# Side-chain changes in a minibinder against a Streptomyces DUF4279 protein

The target was a DUF4279 domain-containing protein from Streptomyces.

Target sequence: MNSPEYWTDVYTSLAITNADMDIDFVNDSLGLSGVPSDAPGPFVTTGPGWWAFTFDEQLAQDLDGQIAALVSQVAPRLDGVQRLREAGYAIQVAIAGTVESRAALYMTPEAASLLATLGLPVSFTTLTALGRPQEDPMAWLDD

Starting binder sequence: SLEDAMKRIVRGSRTPEEAARELMKLAESISPPEFLTMLVMLKASKNPFVKAVHREVSRRLRSQ

Modelled complex:
């Protein structure tokens, strides 16, 4: 018996921002690292002023699985998260994906409960944010 | 906007490797939610060239 897929192409990330980002300090505080191979696993990405630890469908095909995996890695490290926040780093769980049902975002009570244990804000970004179905977000390339 | 920047990069690239390289540079100048949106846009596409770009971007991200 299969449930409808309401989130597709999903990524779930622990995202950290600071105007004076110190990547080594973040890495030292958390001790999180991505899997540097083709094997399924999270990856770390950095930019000016931000750091992100991201899960995709290769590790867990749905949102609930990605949340569980992210929480399992972050919950043991909440002391490091607090240290970063005390140092002025903004930390959130960022979730992005495609929602097949119009504007409906579905999350199980288990996933919601797991996220709550982190005590972090959660952001959601979808390709259907205006509540309209979207078949191909890159359709503009057909010129 | 993110969409405009991605459009310029993908349209201006002859190979998925070139597009991926430029998208990785773009990722350095955007926010984490925008970065995830970029990944979703690449992954959700049905365009064969963009699918190849997504594979190259994913490979580069995992090799860091």
């Amino acid at each position: 018996m299969n449930s409808p897929e309401y989130w597709t192409d999903v990524y779930t990330s622990l995202a950290i921002t600071n105007a004076d980002m110190d990547i080594d300090f973040v890495n030292d505080s958390l001790g999180l690292s991505g899997v540097p191979s083709d094997a399924p696993g999270p990856f770390v990405t950095t930019g000016p002023g931000w750091w992100a630890f991201t899960f995709d469908e290769q590790l867990a095909q749905d949102l609930d699985g990605q949340i569980a995996a992210l929480v399992s890695q972050v919950a043991p490290r909440l002391d490091g998260v607090q240290r970063l926040r005390e140092a002025g780093y903004a930390i959130q769980v960022a979730i992005a994906g495609t929602v097949e049902s119009r504007a409906a975002l579905y999350m199980t009570p288990e996933a919601a409960s797991l996220l709550a244990t982190l005590g972090l804000p959660v952001s959601f970004t979808t390709l259907t944010a205006l509540g309209r179905p979207q078949e191909d977000p890159m359709a503009w390339l057909d010129d | 906007s993110l969409e405009d920047a991605m459009k310029r990069i993908v349209r201006g690239s002859r190979t998925p490797e070139e597009a991926a390289r430029e998208l990785m540079k773009l990722a350095e100048s955007i926010s984490p939610p925008e970065f995830l949106t970029m990944l979703v846009m690449l992954k959700a596409s049905k365009n064969p060239f963009v699918k190849a770009v997504h594979r190259e971007v994913s490979r580069r991200l995992r090799s860091q």

All structures and binding effects described here were computed, and only experiments could confirm them.

## The binder's third helix and C-terminal end

In round 1, the binder was changed from V to I at position 40 and ranked far lower than the starting sequence, which remained the working design. V40, in the third helix, had rested against target Y11, A96, G97 and L127. Isoleucine keeps the branching of valine and adds only a methylene group, yet the complex could not be modelled reliably. A close fit against the small target residues A96 and G97 may have left little room for that addition.

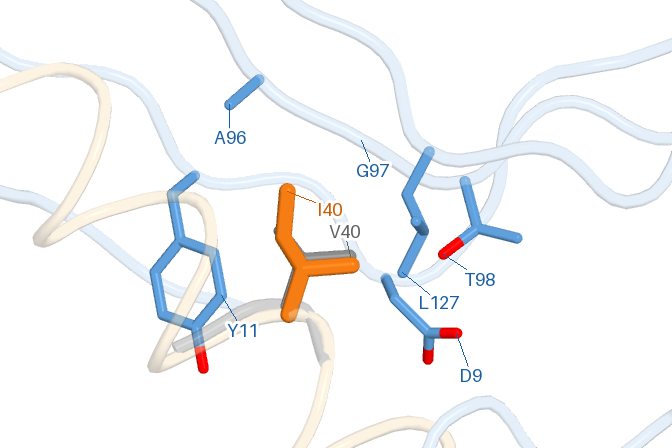
V to I at binder position 40, with the old side chain in gray, the new one in orange and target residues, including Y11, A96, G97 and L127, in blue. Here and below, any dashes link polar atoms that lie close in one sampled model; the discussion ignores those that don't recur across predictions.

Round 2, F to E at position 35, was predicted to impair binding. Binder F35, earlier in the same helix, had laid its ring against target F43, T45 and W50. Glutamate still touched T45 and W50 and formed a hydrogen bond to T45, but it lost F43. The new bond probably did not repay the loss of aromatic packing and the cost of placing a charge beside nonpolar rings.

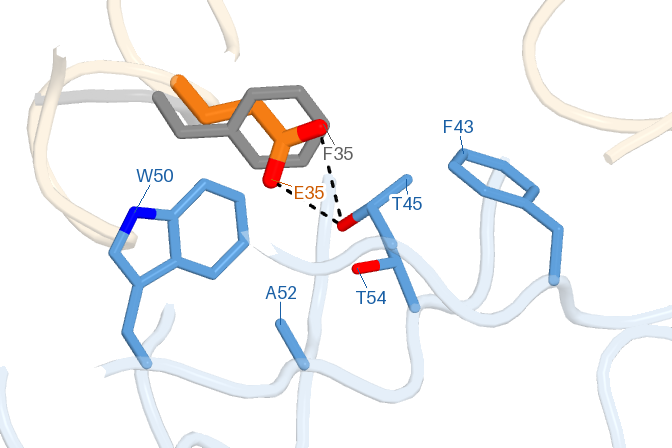
F to E at binder position 35, shown with target F43, T45 and W50.

The change of V to L at position 40 ranked lower in round 3. Leucine retained the target partners of valine and also reached D9, while binder L36 lost its contact with target S13. The longer side chain may have been accommodated by shifting the helix, so that extra reach at one position cost packing a turn away.

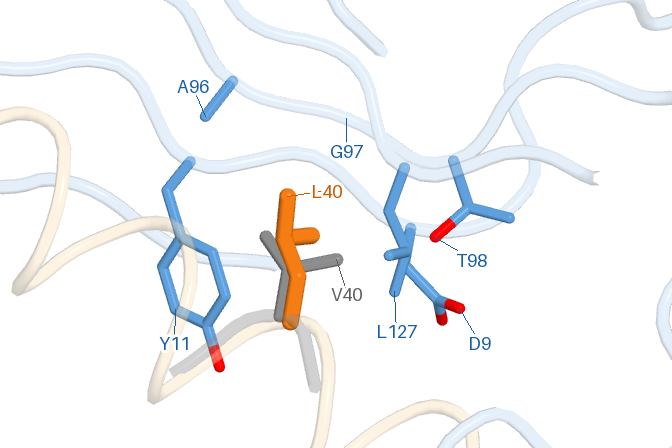
V to L at binder position 40, among target D9, Y11, A96, G97 and L127.

Round 4 introduced A to W at position 44, which was predicted to destabilize the complex. Binder A44 sat at the end of the third helix, against target P137. No dependable arrangement emerged with tryptophan, so its contacts were unknown. Crowding was a plausible cause, since a large indole ring had replaced a methyl group that already touched the target.

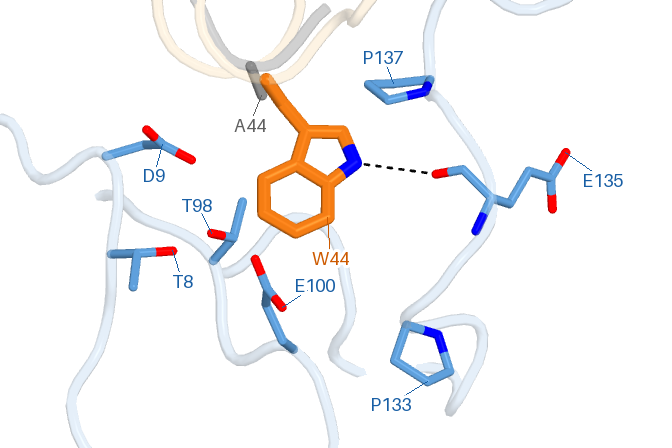
A to W at binder position 44, with target D9, T98, E135 and P137.

With V to Q at position 40, the design in round 5 ranked far lower, and its placement on the target was uncertain. Glutamine would have brought extra length and a polar amide to the largely nonpolar site around target Y11, A96 and L127. All three replacements for valine were larger and all fared worse, which suggested a limit on size, although the contacts did not show why leucine did the least harm.

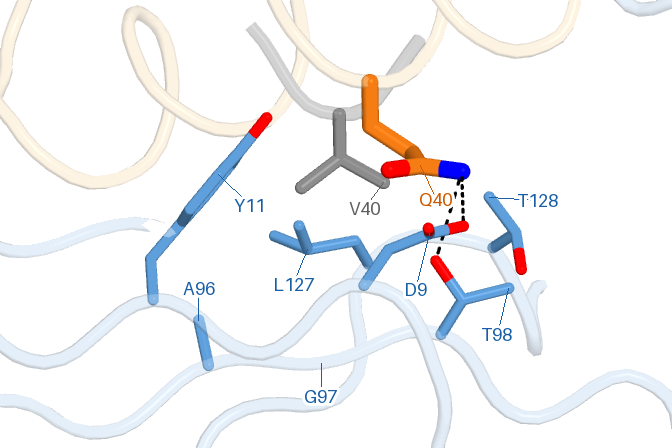
V to Q at binder position 40, near target Y11, A96, G97, T98 and L127.

In round 6, R to E at position 62 was predicted to impair binding severely. Binder R62, in the fourth helix, had formed a salt bridge with target D56, made hydrogen bonds to Q58 and the backbone of G41, and lain against F43 and Q58. The variant gave no trustworthy model of the complex. Reversing the charge presumably replaced attraction to D56 with repulsion, and it also removed the side chain's hydrogen bond donors.

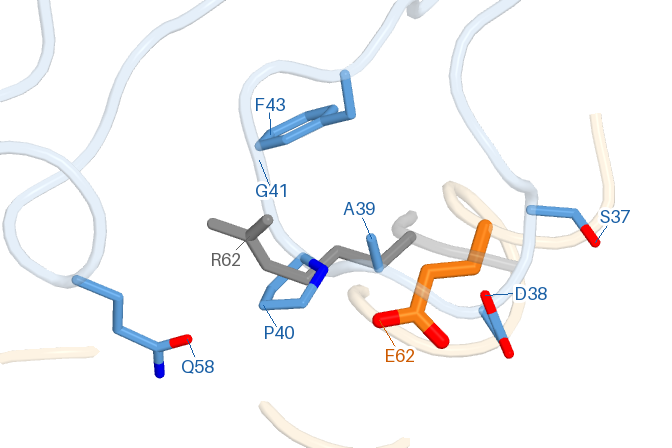
R to E at binder position 62, shown with target D38, G41, F43 and Q58.

Round 7 changed F to I at position 35, and the design ranked lower. Its bound geometry was too uncertain to compare with the packing of phenylalanine against target F43, T45 and W50. Isoleucine is hydrophobic but shorter and branched near the backbone, so the result suggested that the shape of the flat ring mattered along with its nonpolar character.

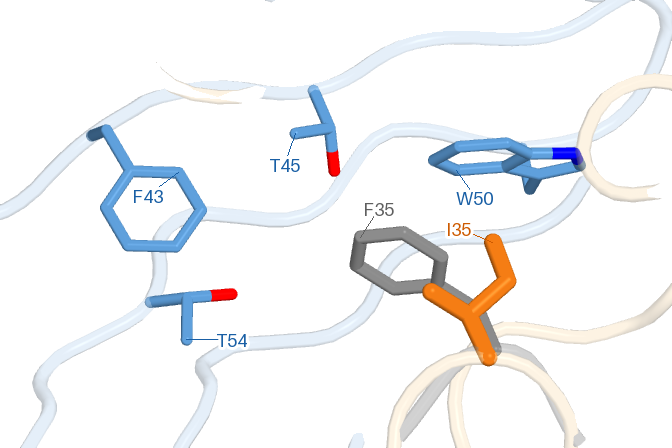
F to I at binder position 35, beside target F43, T45, W50 and T54.

The change in round 8, L to D at position 36, left predicted binding about the same and was not retained. Binder L36, in the third helix, had touched target S13, A94 and A96, of which aspartate kept only A96. Binder P32 also lost target A15 and T17, and binder F35 lost target F43, while binder K43 gained a hydrogen bond to the backbone of target V10. That bond may have offset some of the lost packing.

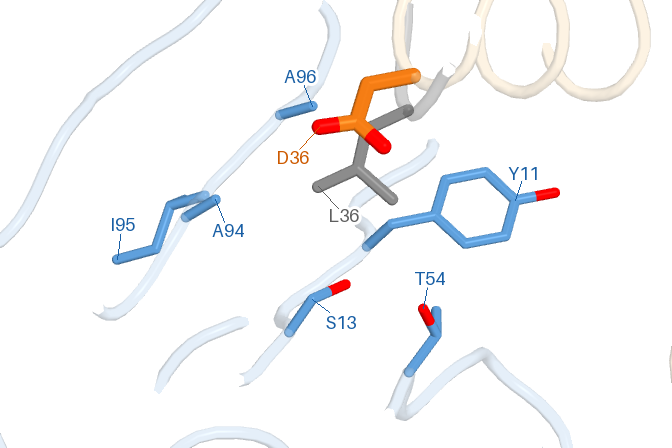
L to D at binder position 36, with target S13, A94 and A96.

In round 9, L to N at position 36 was predicted to destabilize the complex greatly. No reliable structure showed what became of the contacts that leucine had made with target S13, A94 and A96. Asparagine is close in size to the tolerated aspartate, so neither a smaller side chain nor polarity alone could account for the result. The contacts left the difference unexplained.

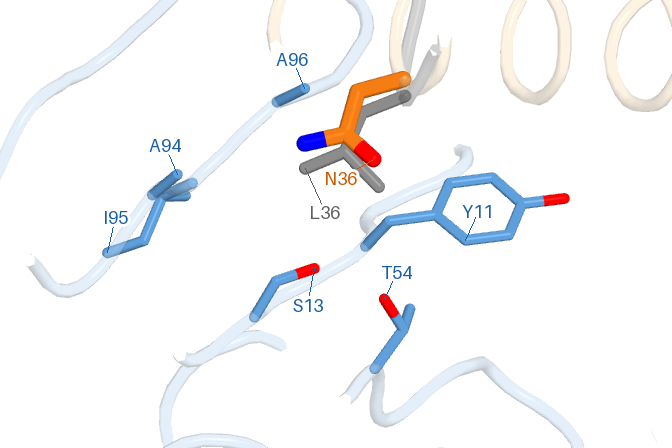
L to N at binder position 36, near target Y11, S13, A94 and A96.

## The target surface from F43 to W50

Round 10, E to N at position 28, ranked about level with the working design and was set aside. Binder E28, in the second helix, had only grazed target G47, P48 and W50, whereas asparagine settled against P48. Neither this closer contact nor the removal of a charge seemed to count for much, as might be expected at the rim of an interface.

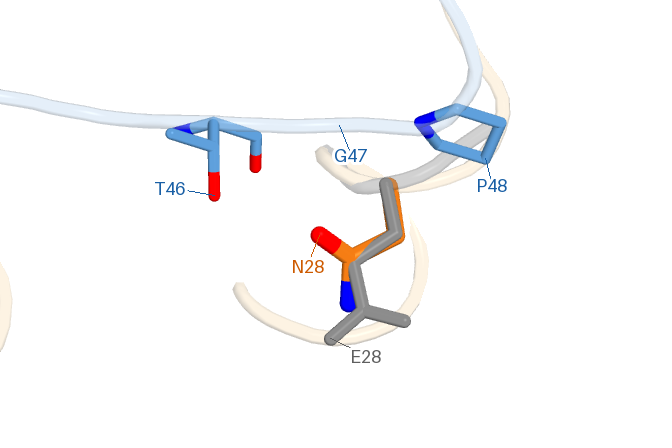
E to N at binder position 28, alongside target T46, G47 and P48.

A far lower ranking followed the change of L to E at position 61 in round 11. Binder L61, in the fourth helix, had leaned on target F43, a ring also contacted by binder F35, L39 and R62. The glutamate variant could not be positioned with confidence. A carboxylate was probably a poor member of this nonpolar cluster, because it would have to shed water without gaining a polar partner.

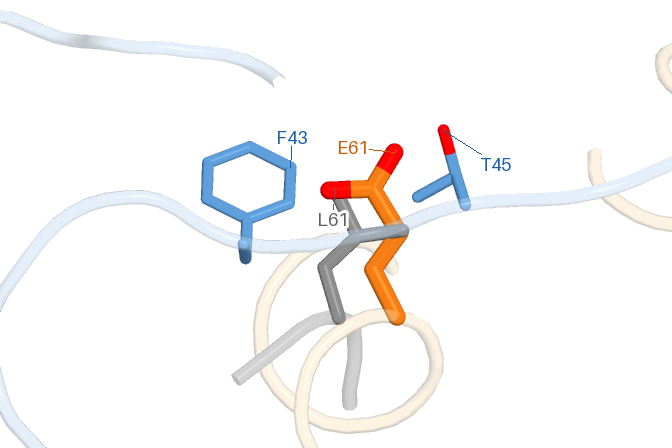
L to E at binder position 61, with target F43 and T45.

Round 12 changed F to W at position 35 and was predicted to impair binding. Tryptophan preserved the contacts with target F43, T45 and W50 and added T54, so the contacts alone did not explain the decline. Since glutamate and isoleucine had also ranked lower, the site appeared to suit the particular size and shape of phenylalanine. The starting sequence was still the working design.

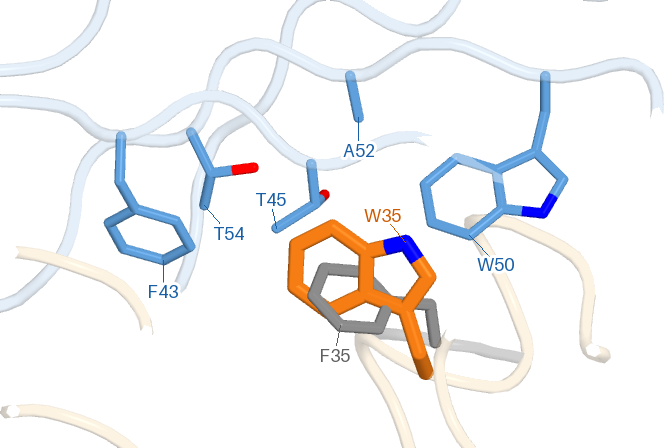
F to W at binder position 35, among target F43, T45, W50 and T54.

## The junction of the binder's second and third helices

In round 13, P to E at position 33 was predicted to improve binding, and the variant became the working design. Binder P33, near the start of the third helix, had made only glancing contact with target T125. Glutamate formed a hydrogen bond to target Q92, although packing was lost between binder P32 and target A15, binder L36 and target S13, and binder R62 and target F43. The new bond may have outweighed these losses, and a negative charge also generally suits the first turn of a helix.

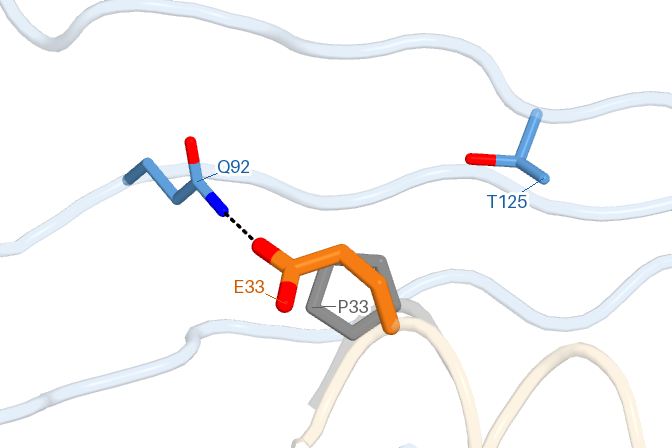
P to E at binder position 33, shown with target Q92 and T125.

Adding A to V at position 27 in round 14 gave a design that ranked higher again and was carried forward. Binder A27, in the second helix, had scarcely reached target W50, whereas valine packed against it. Binder R62 also regained its contact with target F43. The larger nonpolar side chain probably filled space beside the indole ring that alanine had left open.

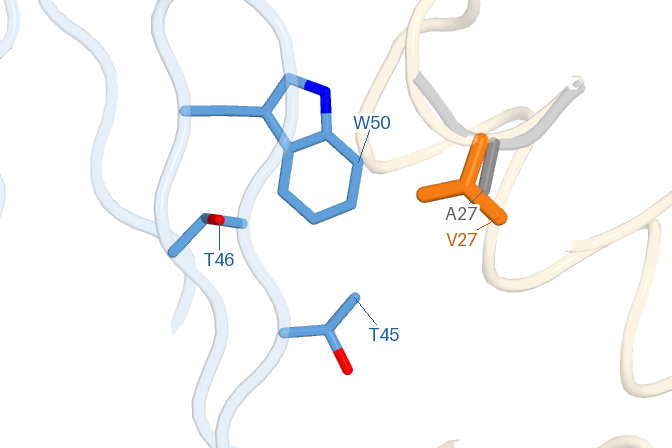
A to V at binder position 27, next to target T45, T46 and W50.

Round 15, P to V at position 32, was predicted to stabilize the complex further, and V32 joined V27 and E33 in the working design. By this stage binder P32, at the start of the third helix, rested only on target W50. Valine kept that contact and restored the one with target A15, while binder L36 lost target A96. A branched side chain may have covered this nonpolar patch better than the proline ring, though a freer backbone could also have contributed.

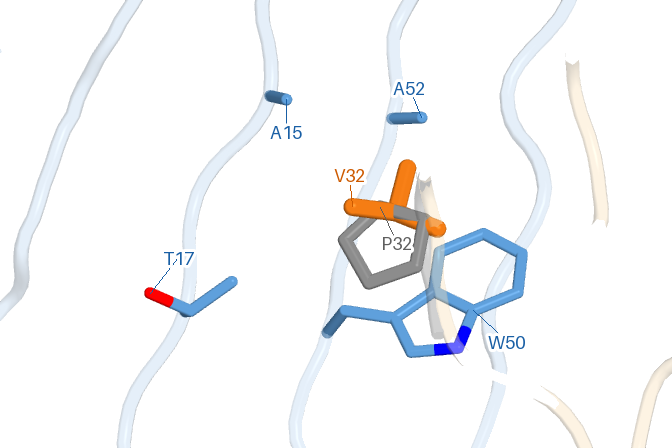
P to V at binder position 32, with target A15, T17 and W50.

## The target's C-terminal segment and the binder's connecting loop

The change of M to L at position 41 in round 16 had no appreciable effect on predicted binding, so methionine stayed. Binder M41, in the third helix, lay against target L127, P137 and M138. The shorter leucine held L127 and P137 but no longer reached M138. That contact seemed dispensable, perhaps because other binder residues, including M6 and V50, also covered target M138.

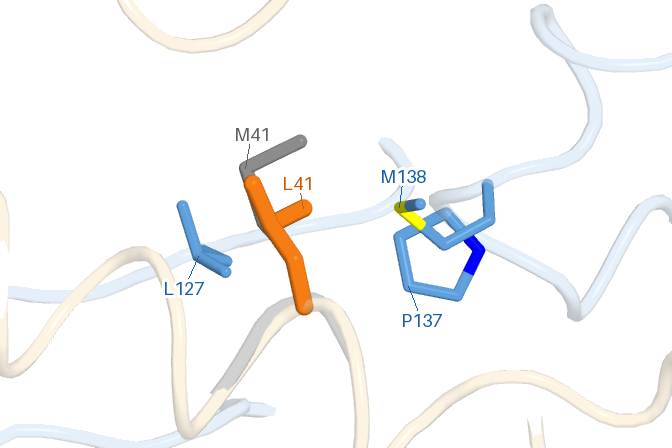
M to L at binder position 41, beside target L127, P137 and M138.

In round 17, M to Y at position 41 ranked about the same as the working design and was not adopted. Tyrosine kept the target partners of methionine and extended to W140. In the first helix, binder E3 gained contact with target W140, and binder K7 with target L141. The broader contact brought no predicted benefit, which together with the leucine result suggested that covering target L127 and P137 was sufficient here.

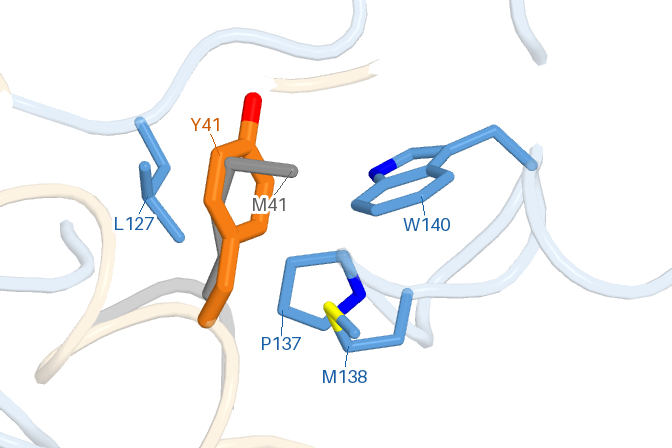
M to Y at binder position 41, among target L127, P137, M138 and W140.

Round 18 changed S to V at position 31 and left the ranking essentially unchanged, so serine was kept. Binder S31 lay in the loop between the second and third helices and merely brushed target W50, as did valine. Unlike the valines at positions 27 and 32, this one gained no real packing, probably because the loop did not direct it toward the target surface.

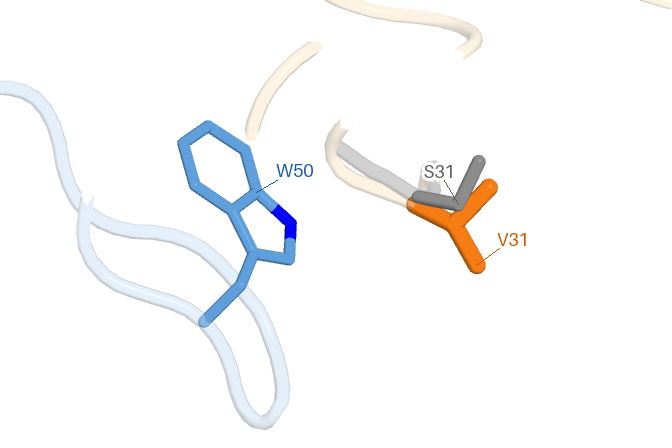
S to V at binder position 31, shown with target W50.

## The interface as a whole

The best design was the working design from round 15, which combined A to V at position 27, P to V at position 32 and P to E at position 33. It ranked far higher than the starting sequence, and its interface was predicted with confidence.

Final binder sequence: SLEDAMKRIVRGSRTPEEAARELMKLVESISVEEFLTMLVMLKASKNPFVKAVHREVSRRLRSQ

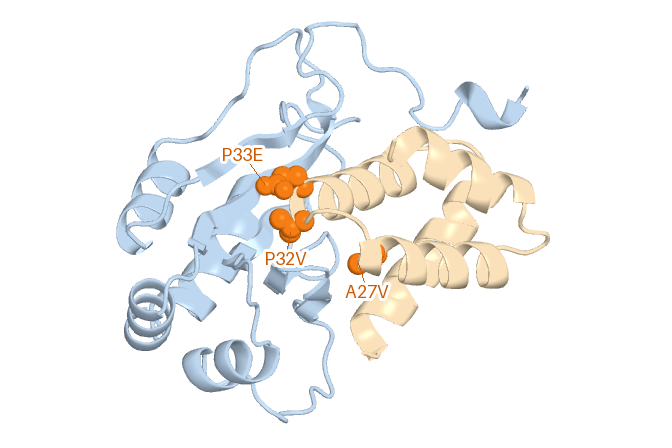
The whole final complex, with the target in pale blue, the binder in pale orange and the side chains that differ from the start as orange spheres.

Several contacts persisted from the starting model to the final one without being tested. Binder M6, K7, V10, R11 and V50 gathered around target M138, W140 and L141, and binder S45 and the backbone of K46 made hydrogen bonds to target D136. Binder K43 formed a salt bridge with target E57, binder L39 and H54 met target Y11, and the backbone of binder I30 was hydrogen bonded to target W50.

Among the binder positions that were varied, the predictions favored closely fitted nonpolar side chains: valine at 40 against target Y11, A96, G97 and L127, phenylalanine at 35 against target T45 and W50, alanine at 44 by target P137, and leucine at 61 on target F43. They also favored valines at 27 and 32 beside target W50, arginine at 62 opposite target D56, and glutamate at 33, although its hydrogen bond to target Q92 was not evident in the final model. Positions 28, 31 and 41 tolerated the changes tried without gaining from them, while position 36 accepted aspartate but not asparagine. The predictions argued against enlarging position 40, placing a bulky ring at 44, exchanging the phenylalanine at 35 even for another hydrophobic residue, and introducing a negative charge at 61 or 62.